# Fitting a helical minibinder to a basic surface of an Rrf2 regulator

The site on this Rrf2 family transcriptional regulator, from Bacteria candidate phyla, mixes arginines and lysines with polar and hydrophobic side chains. A binder has to cover the nonpolar surface without stranding the charges beside it, since a charge that loses its water needs a partner in return. All structures and binding changes described here come from computation, with no experimental confirmation.

Target sequence: MRISAKGEYAIKAMLDLALSDSEGLRPIQEIASRQDIPQRYLEQVLLQLKRSGFLVSRRGSSGGYRLSRPPDQITVGSVLRAVEGSLAGIEPPRRTGRGRPGDQAGDLSELWQEVAEAVSSVVDRTTLADLKRRAAERQGARRPMYHI

Starting binder, 67 residues: PSDEMEEFEEFFDEFERNFRAAAGDDDGDGDDDDDWDDATMARYLNEFFEAFDEFLERRERKKKKKS

Co-folded model of the target and the binder:
Amino acid sequence: MRISAKGEYAIKAMLDLALSDSEGLRPIQEIASRQDIPQRYLEQVLLQLKRSGFLVSRRGSSGGYRLSRPPDQITVGSVLRAVEGSLAGIEPPRRTGRGRPGDQAGDLSELWQEVAEAVSSVVDRTTLADLKRRAAERQGARRPMYHI
Amino acid sequence: PSDEMEEFEEFFDEFERNFRAAAGDDDGDGDDDDDWDDATMARYLNEFFEAFDEFLERRERKKKKKS
């Protein structure tokens, strides 16, 4: 199971903006360079996020993006759903037929649903503020608590 | 890697060329993102991400054939 490129880049972009404690707008080029995202792809991701209400932006040479609300009010799951409509990069394959007794296709559908639900649980309780805190802990921040 | 980035740039160029041609748009007429109405922007984004997902699936199939 993999997060889609769209979902991964969306989360990276949102986290990059969350790490900016200023209310200033962040140019796309800076975000793309910092996160190693193809700028032309990032442009589309940011437009989708803006249309979904997560970002505000300005046009022009001094334009850019910032979060529309605080990082602690933005879950990873909400961002992924906004860019995918669902958690498509981690959703199970859709079955159109029925499983029969002795047919393992039905059992695999339930397994994939359990995986999708487990992922949803994690991403829905993880905020961008949580990701900020984890980034600070990797830099040797003064927080003594460990959790992985 | 740089090879992957080159493949992505080729995809981006091809997609934008195809979208503008299929729209029959007058893109030389200052048809920037700022000028698109909401429905056109939504269609562009949906088509872009669908095309990119298909592009990635083709790359995955190529990897399987090489293994």

The site is mostly helical. Target K6, R40, Y41, Q44, V45, L47, Q48, K50 and R51 lie in helices, S57 and Y65 in strands, and P38 and R59 in loops.

The binder has two helices joined by an acidic loop. On helix 1, F8 rests against target P38 and F12 against target R40, which also forms salt bridges with binder E9 and D13. Helix 2 presents L45, F48, F49 and F52 to the surface around target Y41 and Q44, while binder D38 engages target R51 through a salt bridge and a backbone hydrogen bond.

Substitutions always refer to the binder. Each variant is built on and compared with the baseline, the best design up to that point.

## The face of helix 2

With Y44T+F49Y, the modelled interface deteriorates sharply, and the baseline is unchanged. Binder Y44 only grazes target Q44, but F49 nestles among target K6, Y41, Q44 and V45. The variant has no reliable bound model, so its contacts are unknown. A hydroxyl at position 49 may be costly to bury, and β-branched threonine is a poor helix former; either could contribute.

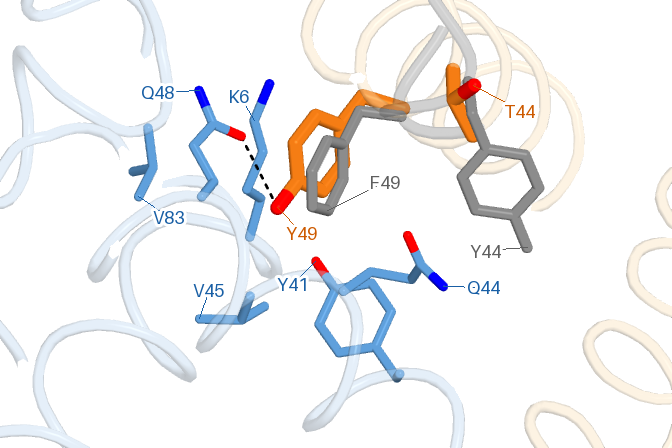
F49Y and Y44T near target K6, Y41, Q44, V45 and Q48, with old side chains in gray, new ones in orange and target residues in blue. Each close-up shows one of several predicted models, with close polar atoms joined by dashes; the text counts only contacts that most of the models share.

Predicted affinity falls with A42L+F52Y+L56K, which is set aside. In the baseline, binder A42 brushes target R51, F52 leans on target Y41, and L56 makes no lasting contact. The variant cannot be placed with confidence. Adding polarity to the ring beside target Y41 is one possible cause, but the three substitutions cannot be separated.

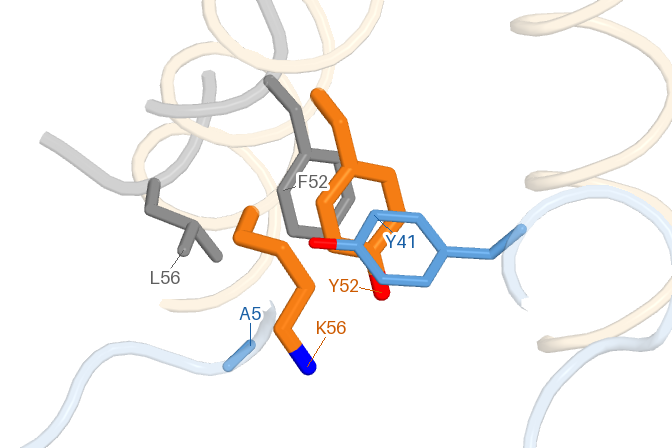
F52Y and L56K, shown with target A5 and Y41.

M41R+L45M leaves predicted affinity essentially level, so the baseline stays. Arginine at binder position 41 skims target L47 and R51, as methionine does. At position 45, methionine keeps leucine's contacts with target L47 and Q48 but lets go of target Q44. A flexible nonpolar chain therefore seems an adequate stand-in for leucine here.

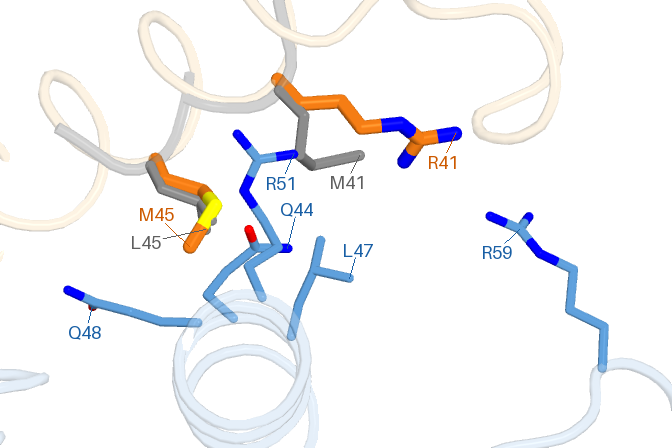
L45M and M41R beside target Q44, L47, Q48, R51 and R59.

## The acidic loop and the outer contacts

With D34E+A42E, the modelled interface improves, and this variant becomes the baseline. Binder D34, in the loop, has no stable partner, whereas E34 lies against target R59 and forms a salt bridge with it. Binder E42 stays as marginal to target R51 as alanine was. Glutamate's extra methylene plausibly brings the loop's charge within reach, although added negative charge at position 42 may also help near a basic surface.

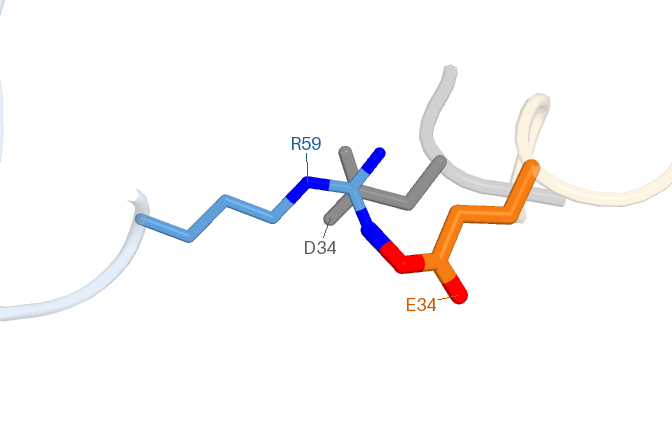
D34E and target R59.

F52W raises predicted affinity and is carried forward. Both the old and the new ring stack against target Y41, so the partner is unchanged. As the only substitution, tryptophan accounts for the gain, probably because its broader indole covers more of the target's surface.

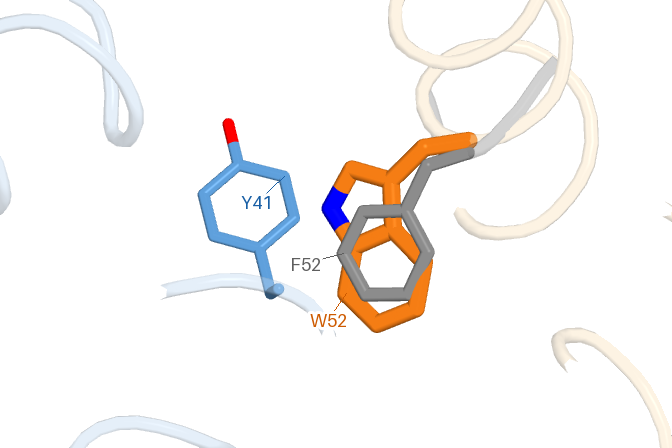
F52W next to target Y41.

For D13Q+D33V+K65A, predicted affinity rises, and all three enter the baseline. Binder D13 gives up its salt bridge to target R40, which Q13 only just reaches. V33 adds a nonpolar contact with target L47 where aspartate had no steady partner, and position 65 stays out of the interface.

Elsewhere, binder E34 settles against target L47, D35 pairs with target R59, and Y44 hydrogen bonds to target Q44. Binder F12 loses touch with target Y41, and E16 loses a salt bridge to target R40. Better seating of the loop seems to outweigh the losses on helix 1, though no single substitution can be credited.

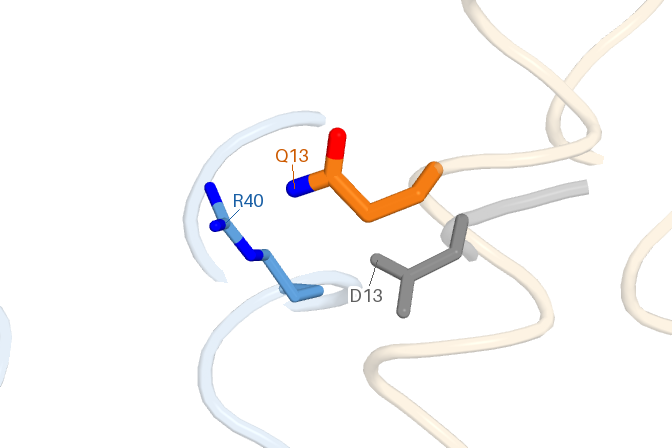
D13Q beside target R40.

E9M+E34D brings a steep fall in predicted affinity and is dropped. In the baseline, binder E9 pairs with target R40, and E34 now lies along target L47 with its carboxylate on target K50. No dependable pose emerges for the variant. Methionine cannot form a salt bridge, and aspartate may be too short for the lysine. Since the starting design docks with D34, that shortening may not be the whole explanation.

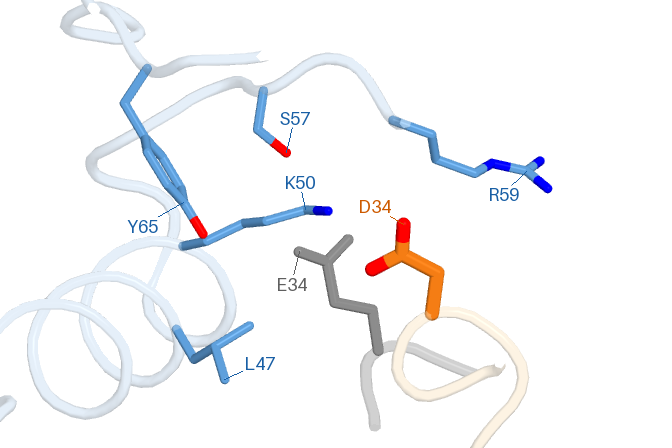
E34D among target L47, K50, S57, R59 and Y65.

## From the R51 flank to the center

With F12L+D38N+L45F, the modelled interface deteriorates badly, and the baseline stands. Beforehand, binder F12 lies against target R40, D38 has only a slight contact left with target R51, and L45 fits among target Q44, L47 and Q48. The variant's position on the target is uncertain. Leucine lacks the flat ring that can cover an arginine, asparagine removes a charge, and phenylalanine may be too bulky for position 45, but their shares are unknown.

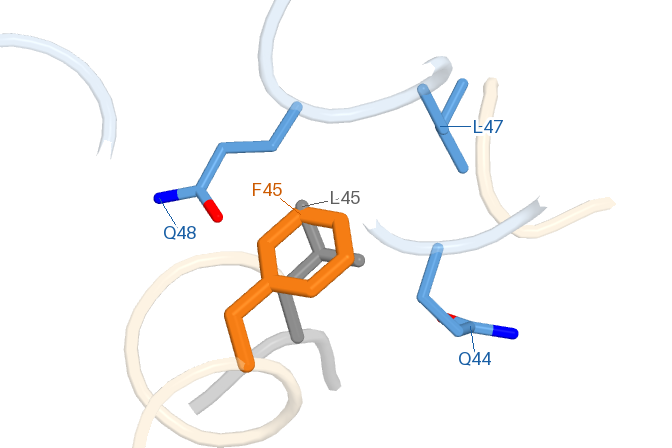
L45F with target Q44, L47 and Q48.

Predicted affinity drops with D37E+D38Q+M41E, which is not kept. Binder position 37 has no regular partner in either form, and Q38 loses the faint contact that D38 has with target R51. M41, by now well seated against target L47 and R51, gives way to a glutamate that hardly meets them. The hydrogen bond from binder Y44 to target Q44 also disappears. Lost nonpolar packing is a likely cost, and being near an arginine does not guarantee a glutamate a salt bridge.

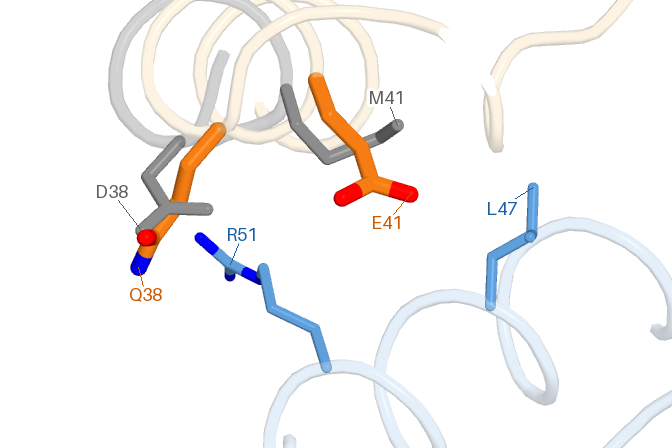
M41E and D38Q near target L47 and R51.

D32Q+F49Y lowers predicted affinity and leaves the baseline in place. Binder D32 lies against target R59 and forms a salt bridge, whereas neutral Q32 makes only glancing contact. Y49 keeps phenylalanine's contacts with target K6, Y41, Q44 and V45 and adds a hydrogen bond to target Q48. That bond may fail to repay the lost salt bridge, or the cost of burying the hydroxyl. Tyrosine does fit in this model, so it may not alone explain the missing pose for Y44T+F49Y.

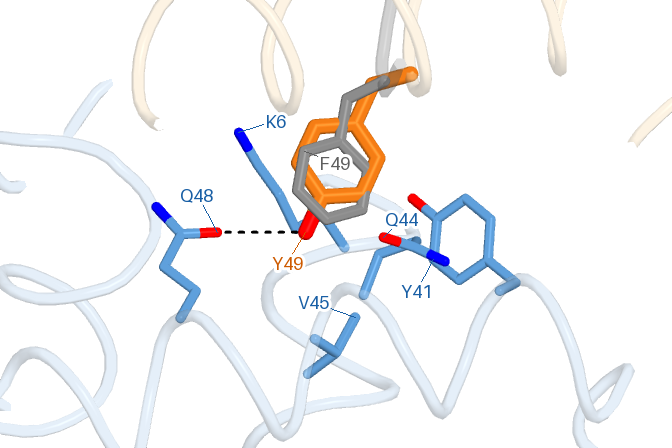
F49Y amid target K6, Y41, Q44, V45 and Q48.

For Q13D+E34Y+F49N, predicted affinity falls a long way, and the variant is discarded. It has no trustworthy bound structure. Aspartate returns to binder position 13, where glutamine just brushes target R40. Meanwhile, tyrosine removes the charge that binder E34 offers target K50, and small, polar asparagine replaces the F49 ring beside target Y41 and V45. The last two look more damaging, since the starting design accommodates D13.

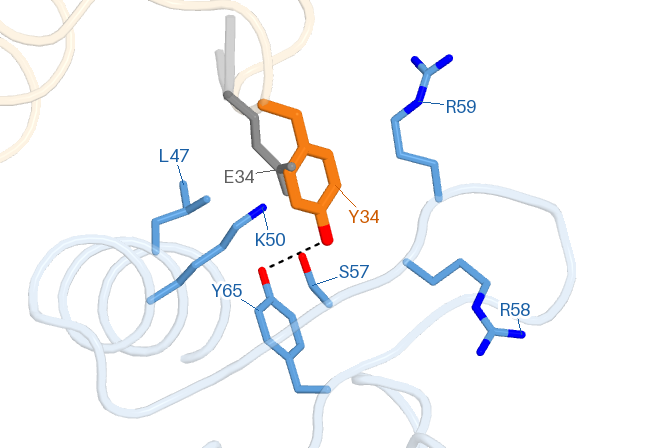
E34Y surrounded by target L47, K50, S57, R58, R59 and Y65.

With F8D+D38E+M41L, the modelled interface improves, giving a new baseline. Binder D8 retains little of the contact that F8 makes with target P38, so that ring appears dispensable. E38 forms a salt bridge with target R51, which D38 scarcely reaches, and L41 preserves methionine's packing against target L47 and R51. The longer acid is the most visible gain, echoing D34E, but it is not tested alone.

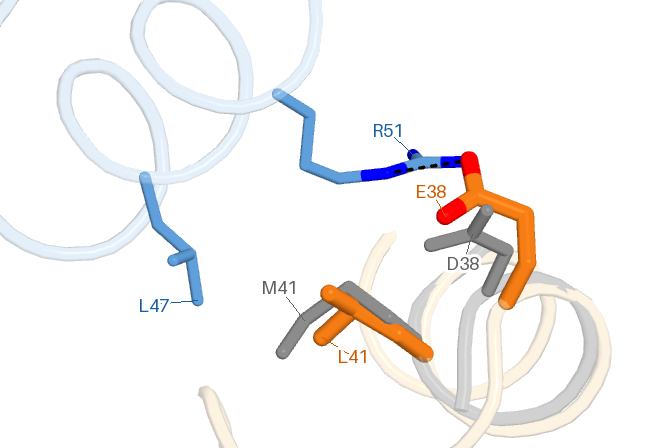
M41L and D38E alongside target L47 and R51.

## The hydrophobic side chains of both helices

Predicted affinity plunges with F12K+L45R, and the baseline is retained. Binder F12 rests on target R40, and L45 on target Q44 and Q48, while the variant finds no convincing placement. Both substitutions turn a hydrophobic contact into a positive charge facing a basic site, so repulsion and lost packing probably combine.

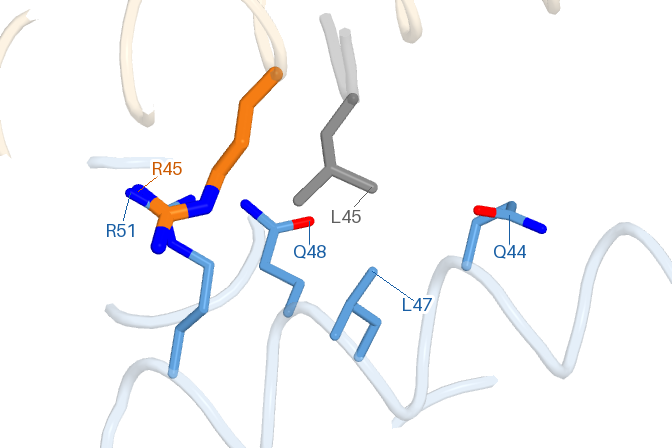
L45R near target Q44, L47, Q48 and R51, with the variant laid onto the baseline's pose.

F12Y makes the modelled interface deteriorate severely and is not adopted. Binder F12 lies against target R40, but Y12 leaves it and only grazes target P38. Binder W52 now contacts target R40, while in the loop D32 loses its salt bridge to target R59 and E34 slips off target L47. One added hydroxyl thus appears to shift the binder as a whole, although the contacts do not show why it is so poorly accommodated.

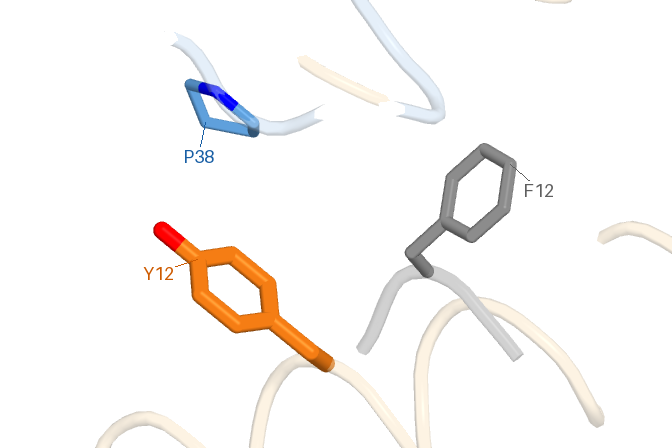
F12Y and target P38, with the baseline binder laid onto the variant's pose.

With L41E+F49I+W52N, predicted affinity falls heavily, so the baseline holds. Binder L41 covers target L47 and R51, F49 sits among target K6, Y41, Q44 and V45, and W52 spans target P38 and Y41. The variant yields no reliable complex. Removing two of the rings around target Y41 probably strips away much of the packing, and glutamate at position 41 again appears in a variant predicted to bind less well.

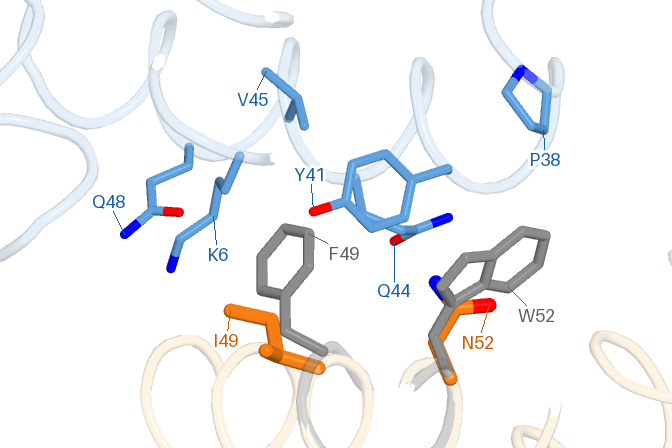
F49I and W52N near target K6, P38, Y41, Q44, V45 and Q48, with the variant laid onto the baseline's pose.

L45Y+F48Q+W52F causes a large drop in predicted affinity and is also left behind. Its binding mode is unresolved. Tyrosine puts a bulky ring where binder L45 meets target Q44 and Q48, and glutamine removes the F48 ring from target Y41 and Q44. W52F reverses an earlier gain, but earlier designs dock with F52, which points to the other two as the likelier disruptions.

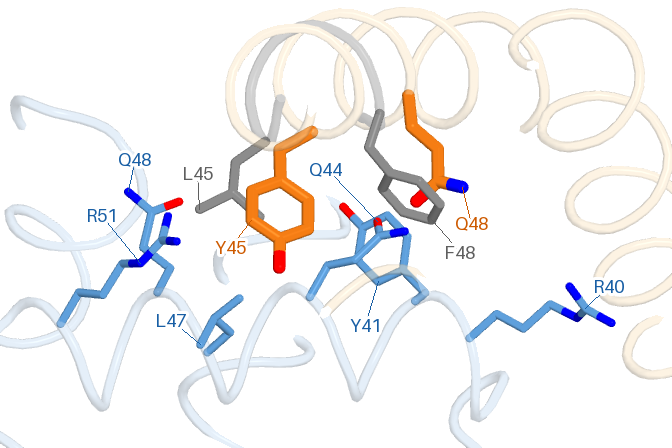
L45Y and F48Q with target R40, Y41, Q44, L47, Q48 and R51.

## The assembled interface

The best design overall is the baseline reached with F8D+D38E+M41L. Relative to the start, it carries F8D+D13Q+D33V+D34E+D38E+M41L+A42E+F52W+K65A. Its predicted affinity is far higher, and its interface is modelled with confidence.

Final binder: PSDEMEEDEEFFQEFERNFRAAAGDDDGDGDDVEDWDEATLERYLNEFFEAWDEFLERRERKKKAKS

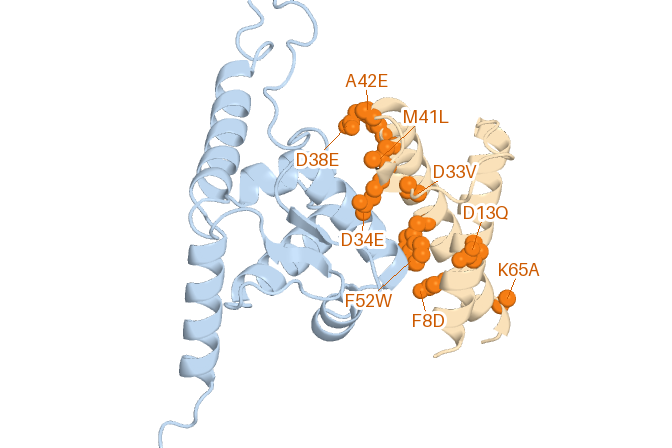
The whole final complex, with the target in pale blue, the binder in pale orange and side chains that differ from the start as orange spheres.

## What this target wants

The predictions favor an aromatic cluster around target Y41, made of binder F48, F49 and W52, with tryptophan preferred to phenylalanine at position 52. Beside it, they favor aliphatic side chains: binder L45 against target Q44 and Q48, and L41 and V33 against target L47. Binder Y44 adds a hydrogen bond to target Q44, and position 12 is best kept as phenylalanine against target R40.

Around this core, the models favor acids that reach the target's basic groups. Binder E9 pairs with target R40, D32 and D35 with target R59, E34 with target K50, and E38 with target R51. The better designs use glutamate rather than aspartate at positions 34 and 38, and can do without binder F8 and D13.

The clearest change to avoid is tyrosine at binder position 12. Evidence from combined substitutions also argues against a ring or a positive charge at position 45, an acid at position 41, removing the rings at positions 48, 49 and 52, and neutralizing the acids that form the final salt bridges.